Nanobody variants against the ribonuclease P protein of Blochmannia

A binder to this site on the Blochmannia ribonuclease P protein component had to meet two kinds of chemistry at once: leucine, isoleucine and phenylalanine side chains on a helix and nearby strands, and the polar and positively charged groups around them. Every structure and outcome described here was computed, and none was measured.

Target sequence: MNRKFLPKRARLLNLNEFIFVFQKPERVKTTGITLFSRSNRLGYPRIGLAISKKYVKYAHERNRIKRHIRETFRTCQHNLLAKDFVLTIRSKEIIYYKNKTLIQELEKLWYHHLC

Starting nanobody: QVQLVESGGGLVQPGGSLRLSCVASGFTDNDDSIILYGWFRQAPGKEREGLSRILIYPIDITSYSDSVKGRFTISRDNAKNTVYLQMNSLKPEDTAVYYCARVSSPLLPTLKFDYWGQGTQVTVSS

The predicted pose of the binder on its target:
Amino acid sequence: MNRKFLPKRARLLNLNEFIFVFQKPERVKTTGITLFSRSNRLGYPRIGLAISKKYVKYAHERNRIKRHIRETFRTCQHNLLAKDFVLTIRSKEIIYYKNKTLIQELEKLWYHHLC
Amino acid sequence: QVQLVESGGGLVQPGGSLRLSCVASGFTDNDDSIILYGWFRQAPGKEREGLSRILIYPIDITSYSDSVKGRFTISRDNAKNTVYLQMNSLKPEDTAVYYCARVSSPLLPTLKFDYWGQGTQVTVSS
């Protein structure tokens, strides 16, 4: 189903796209997540995922977390500011969140950036 | 004291291969750090040319200039604090001093390569 995949145009994939955000980022932090963002000139939001093996060792856990990030982003993207976002994981604690809790924490981050 | 040290240069025949190493020491990184390295080269009488970059943290991504794409590969070994440049299919025009560089601070408002090694000579000649 197309709902399960974030469109490629809405993703940050290459080094220049990540460097763009990191040159002049705004930061919002939670206990285990740092969300970097920078206004773009595209008229729509984009997201890059930076989930390190340092914090999330197993691939299935990284994939679970990525799915929830993409789904919550996709659900609210029409209301988000036109910014490029990079979401990083900075604590092993996140792997112990139940799916509902993880979704709620992600939604709080997106609420910070609504139009 | 922060330091970058290149090694692995030398004389090689056209079509040959070399692997350069860049050992980093003395850098203090934290959870907010952006860790970005680059390889550059400079031939006599020419401007310094960027060849490849690797973002190690927060995500592992590489990029290459058109002049070396497909022939050169950047990689890293975090346990050794080392970044590599594997150079294949070398040509006489690859003759240059090769430099490793790193971004000065992840907390500065702009990313720029402030830390540089002393360079290692690569000569491609028959």

Residues are numbered sequentially along each chain, not by an antibody scheme. In the starting model, the nanobody's first two binding loops, CDR1 and CDR2, supplied most of the interface, while CDR3 reached target Q23. Each variant made swaps in the binder, beginning from the best design so far, and was compared with that design.

The first variant was L36S/T110S. Binder L36 in CDR1 had rested on target L15, while T110 in CDR3 only grazed target Q23. By the model, the variant was far less likely to bind. It had no reliable pose, so the cause is uncertain, but a small polar serine probably left the target leucine poorly covered.

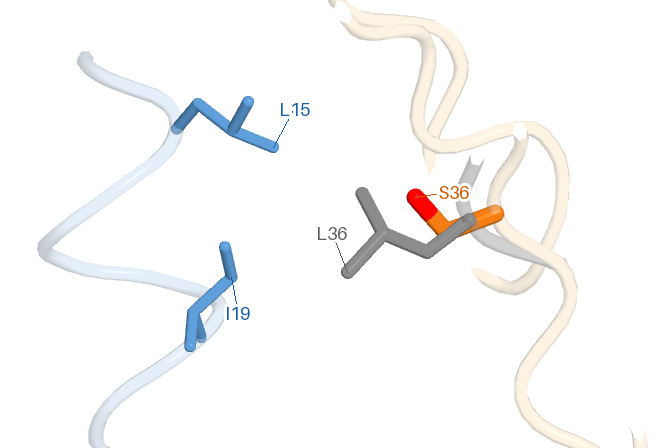
L36S beside target L15 and I19, with the old side chain gray, the new one orange and target residues blue. Here and below, any dashes link polar atoms that lie close in one sampled model; the discussion ignores those that don't recur across predictions.

D31Y/I34L changed two CDR1 residues, the aspartate that lay against target R90 and the isoleucine against target F22. The pair was predicted to be deleterious, and the model could not place the binder with confidence. Removing a negative charge beside an arginine may have hurt, as may reshaping the side chain at the phenylalanine.

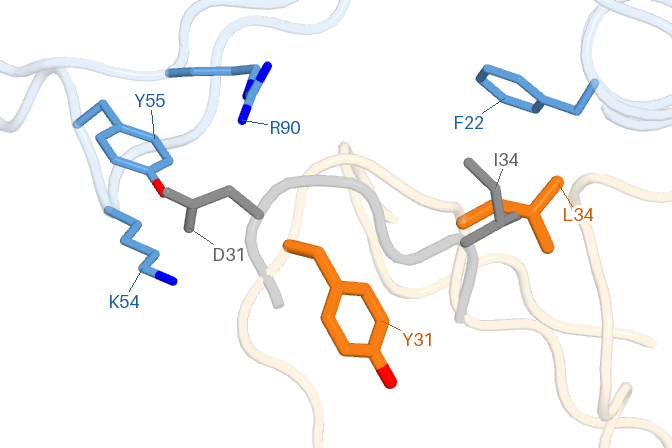
D31Y/I34L laid onto the earlier design's pose, with target F22, K54, Y55 and R90.

In I61G/L111Y, the CDR2 isoleucine had covered target N14, L15 and F18, and the CDR3 leucine had met target Q23. Predicted affinity fell. No dependable pose emerged, although glycine would be expected to give up the isoleucine's packing and loosen the loop. The tyrosine's share could not be separated.

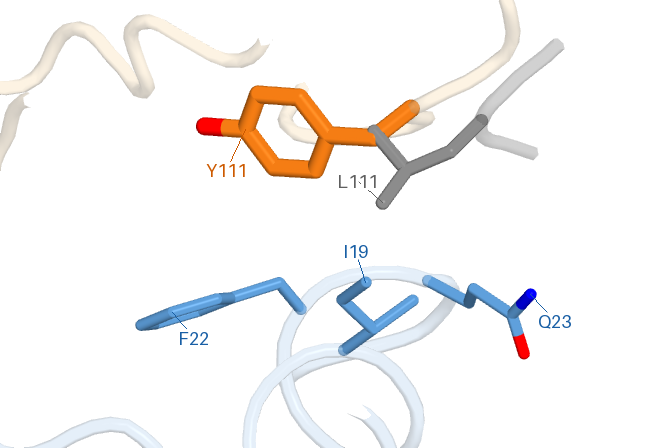
L111Y with target I19, F22 and Q23.

I34W/L55Y put large aromatic rings where binder I34 had touched target F22 and binder L55 had touched target L15 and F22. This variant was predicted to bind far more weakly. Its placement was uncertain, and one plausible reading is that two enlarged side chains could not fit around the same phenylalanine.

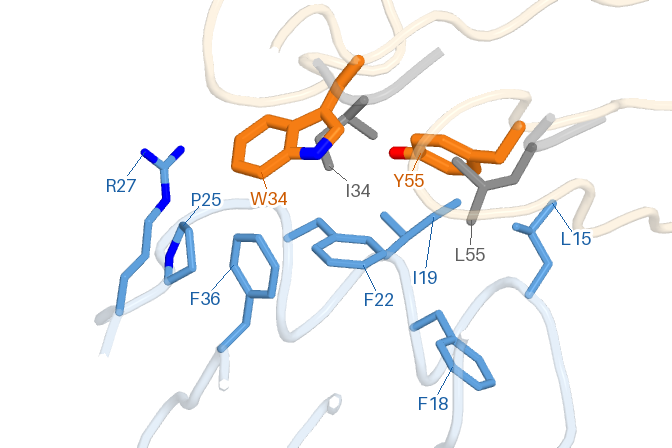
I34W/L55Y among target residues including L15, F18, F22 and F36.

L36S/R53Q altered two binder residues that lay on target L15, of which R53 in CDR2 also formed a hydrogen bond to target N16. Predicted affinity dropped sharply, and the starting design remained the best so far. Again there was no trustworthy pose. Both variants containing L36S fared very badly, which cast suspicion on the serine, though it was never tried alone.

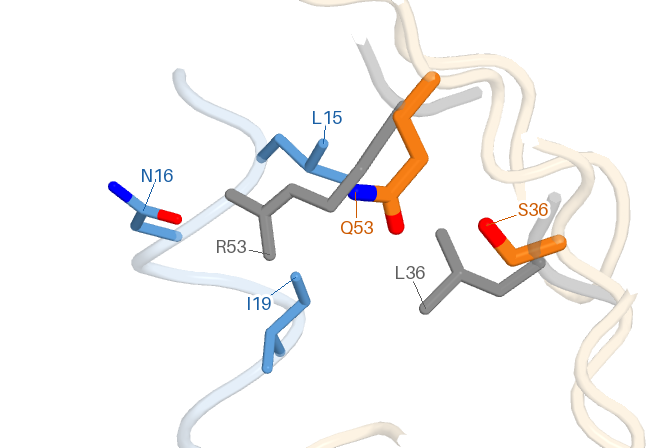
L36S/R53Q with target L15, N16 and I19.

R53K/Y57I exchanged that same arginine for lysine and replaced the CDR2 tyrosine that had leaned on target Y55. The pair was predicted to be beneficial and was carried forward. Binder I57 settled against target F18, F22 and A50, while P58 lost its packing against target F22, A50 and T88, and I59 gained target S52. The lysine only brushed target L15 and made no bond to N16. The gain therefore probably came from isoleucine fitting the hydrophobic patch.

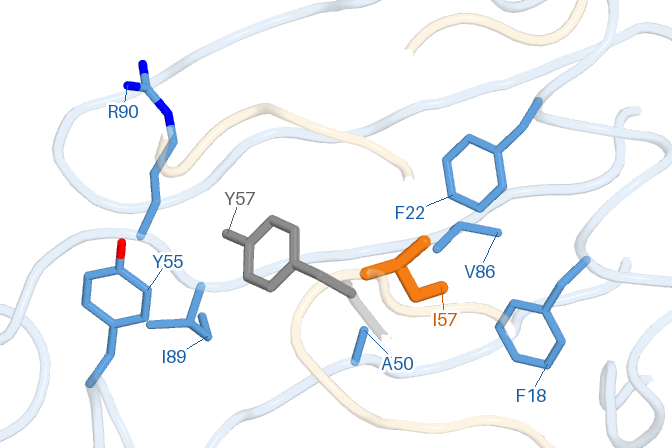
Y57I with target residues including F18, F22, A50 and Y55.

K53R/P106L restored arginine in place of the loosely engaged lysine and replaced a CDR3 proline that had no lasting target contact. Predicted affinity rose greatly, making this the best design so far. Binder R53 regained its packing on target L15 and its hydrogen bond to N16, and L106 reached target I19. Nearby, binder L108 now lay against target Q23, with a hydrogen bond between their backbones. Both swaps plausibly helped, arginine through its reach and leucine by adding nonpolar surface and freeing the loop from proline's constraint.

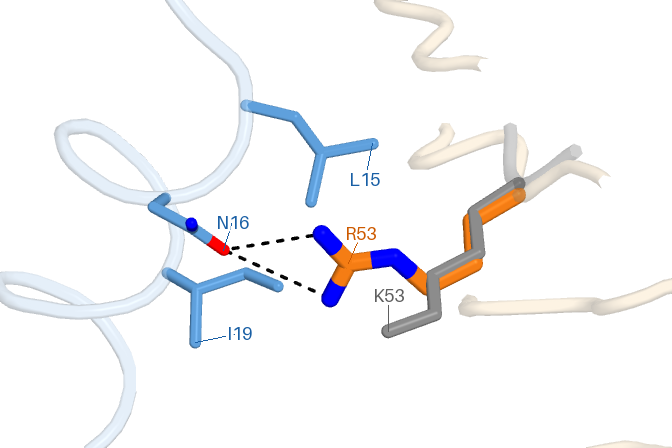
K53R with target L15, N16 and I19.

In P58E/L107Y, the CDR2 proline had only skimmed target S52 and Y55, and the CDR3 leucine had rested on target P25. The model judged the variant less likely to bind. Binder E58 formed a salt bridge with target R90, and Y107 kept the proline contact while adding a hydrogen bond to target R27. However, binder L106 lost target I19, and L108 lost both its packing and its backbone bond with target Q23. The new polar contacts apparently did not repay the disturbance to CDR3.

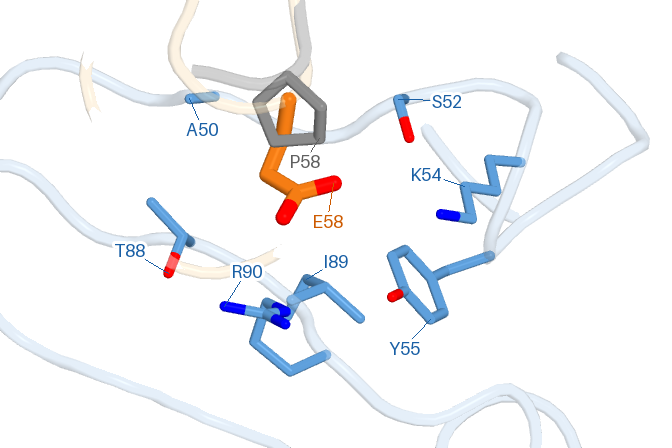
P58E with target residues including S52, Y55 and R90.

P58G/L108G placed glycine at that same proline and at the leucine lying against target Q23. The variant was predicted to bind more tightly, and both swaps were kept. The backbone of binder G58 hydrogen-bonded to target S52, while G108 retained the backbone pairing with target Q23 and bonded further to that residue. Binder D31 gained packing on target Y55 and I34 on target F36, although L55 and I59 lost some of theirs. Glycine may have let each loop bring its backbone closer to a polar partner.

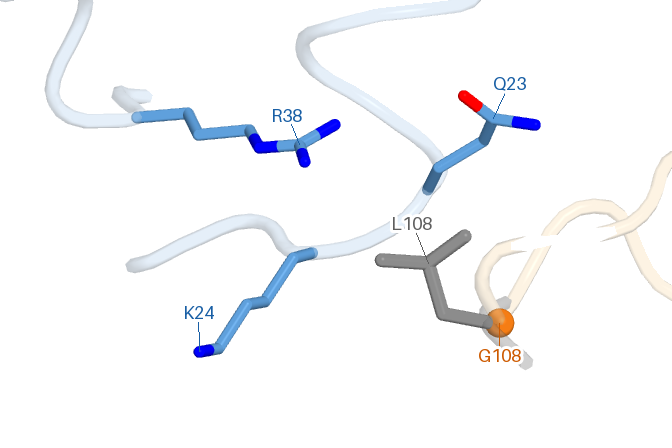
L108G with target Q23, K24 and R38.

L36I/L106I moved the branch point in two binder leucines, L36 against target L15 and I19, and L106, by now against target F22. Predicted affinity declined. Binder I36 kept only target I19, while I106 touched both target I19 and F22. Packing by binder D31, I34 and L107 on target Y55, F36 and P25, respectively, was lost. Shape seemed to matter as well as hydrophobicity, though either swap could have been responsible.

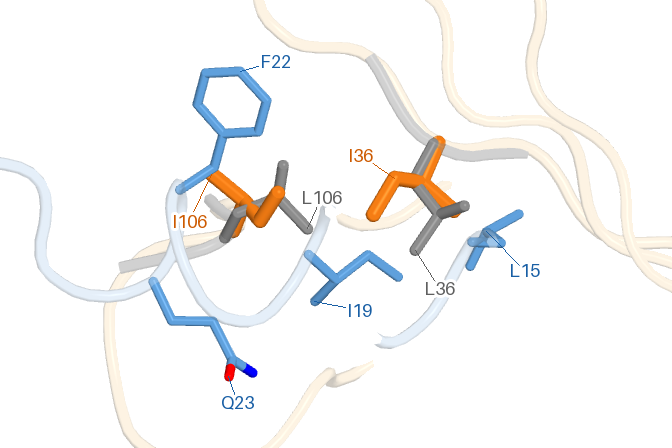
L36I/L106I with target L15, I19, F22 and Q23.

L106P/G108L returned two CDR3 positions to their starting residues, replacing the leucine on target F22 and the glycine bonded to target Q23. The change was predicted to be strongly deleterious. Neither new residue held a steady target contact, and binder L111 met target Q23 as it had at the start. Leucine at 108 had bonded to that glutamine when 106 was also leucine, so the proline was the likelier cause.

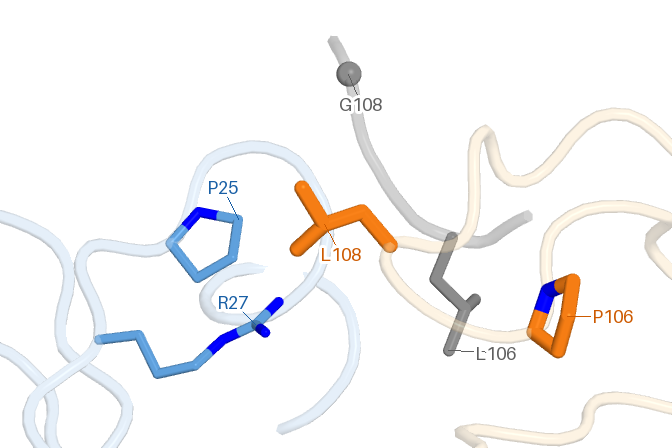
L106P/G108L with target P25 and R27, the old binder laid onto the new pose.

I54F/L107H changed a CDR2 isoleucine that scarcely reached target L15 and the leucine on target P25. Weaker binding was predicted. Binder F54 remained just as marginal, and H107 made only glancing contact along target F22 to P25. A polar histidine probably covered the nonpolar proline ring less well than leucine had.

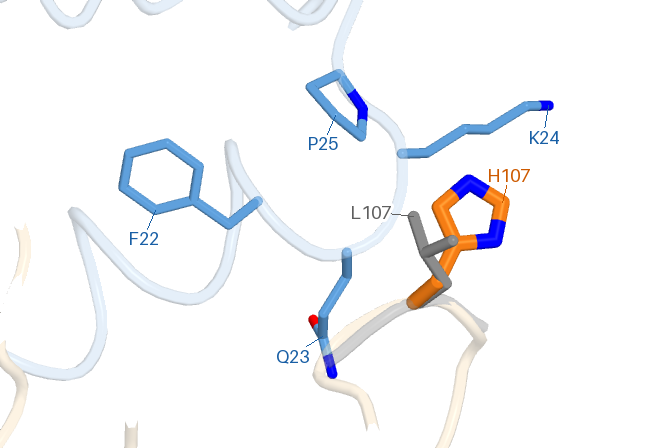
L107H with target F22, Q23, K24 and P25.

D31E/L55V lengthened the CDR1 acid and shortened a leucine resting on target L15. Binder D31 had lain against target K54 and Y55, with a salt bridge to the first, a hydrogen bond to the second and a backbone hydrogen bond to target R90. Predicted affinity fell steeply. Yet E31 kept all of those polar bonds, losing only the packing on target Y55, and V55 touched target L15 and I19. Binder I34 also lost target F36, but these modest changes did not explain so large a fall.

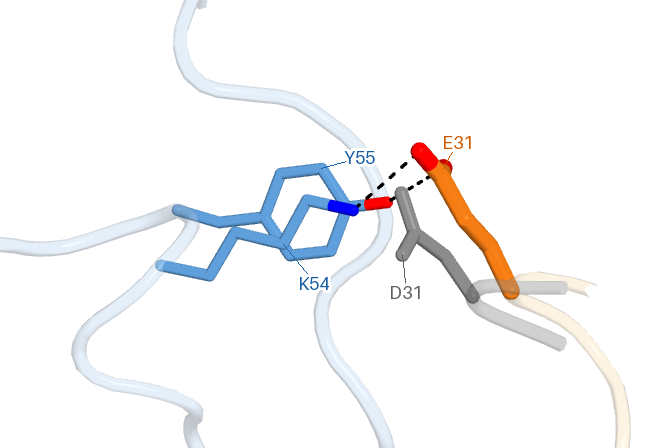
D31E with target K54 and Y55.

I59V/T62Y involved two CDR2 residues, an isoleucine on target A50 and a threonine at the fringe of target L15. The pair was predicted to be neutral and was not carried forward. Binder V59 touched target A50 and I51, Y62 stayed peripheral, and D31 lost its packing on target Y55. Both swapped positions appeared to have some latitude.

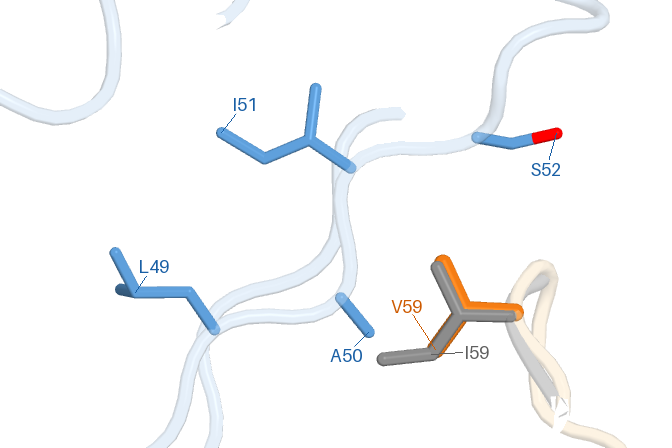
I59V with target L49, A50, I51 and S52.

D31V/L36Y replaced the aspartate bonded to target K54, Y55 and R90, along with the leucine on target L15 and I19. By the model, binding became less likely. Binder V31 lay against target Y55 and R90 but made none of the polar bonds. Y36 kept the leucine's partners, while binder R53 lost its hydrogen bond to target N16. The missing charge probably cost something, and the bulkier tyrosine may have displaced the binder's arginine.

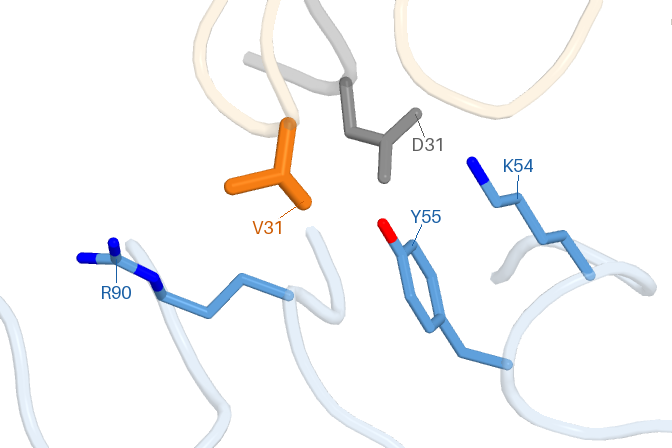
D31V with target K54, Y55 and R90.

The best design overall carried Y57I/P58G/P106L/L108G, with R53 as in the start. It was predicted to bind far more tightly than the starting nanobody, and its interface was modelled with confidence.

Final sequence: QVQLVESGGGLVQPGGSLRLSCVASGFTDNDDSIILYGWFRQAPGKEREGLSRILIIGIDITSYSDSVKGRFTISRDNAKNTVYLQMNSLKPEDTAVYYCARVSSLLGPTLKFDYWGQGTQVTVSS

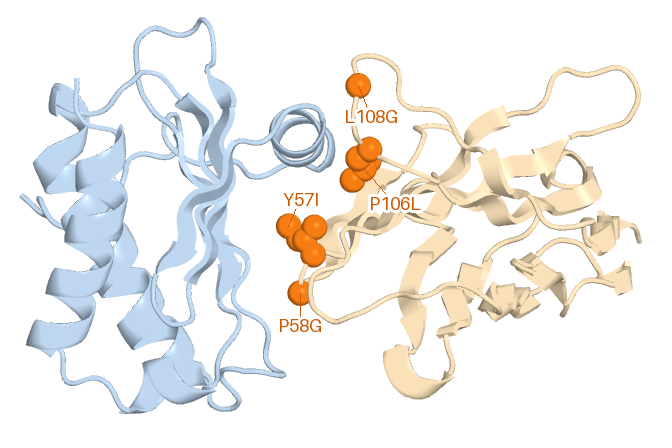
The whole final complex, with the target pale blue, the binder pale orange and the side chains that differ from the start as orange spheres.

The predictions favored a binder that covered the target's hydrophobic face with medium-sized aliphatic side chains. Binder L36, L55 and I61 surrounded target L15, while I34, I57 and L106 gathered around target F22, with I57 also reaching target F18 and A50. Binder L107 covered target P25, and either isoleucine or valine seemed to serve at 59. At the edges, the model preferred aspartate at 31 facing target K54 and Y55, arginine at 53 for target N16, and glycines at 58 and 108 offering backbone bonds to target S52 and Q23.

Because swaps came in pairs, the cautions are inferences. The predictions argued against stripping the side chains at binder 36 and 61, crowding aromatics into 34, 36 and 55, putting proline at 106, or trading the seating of CDR3 for new polar contacts. Even conservative pairs such as D31E/L55V and L36I/L106I lowered predicted affinity, so side-chain length and branching deserved as much care as chemical class.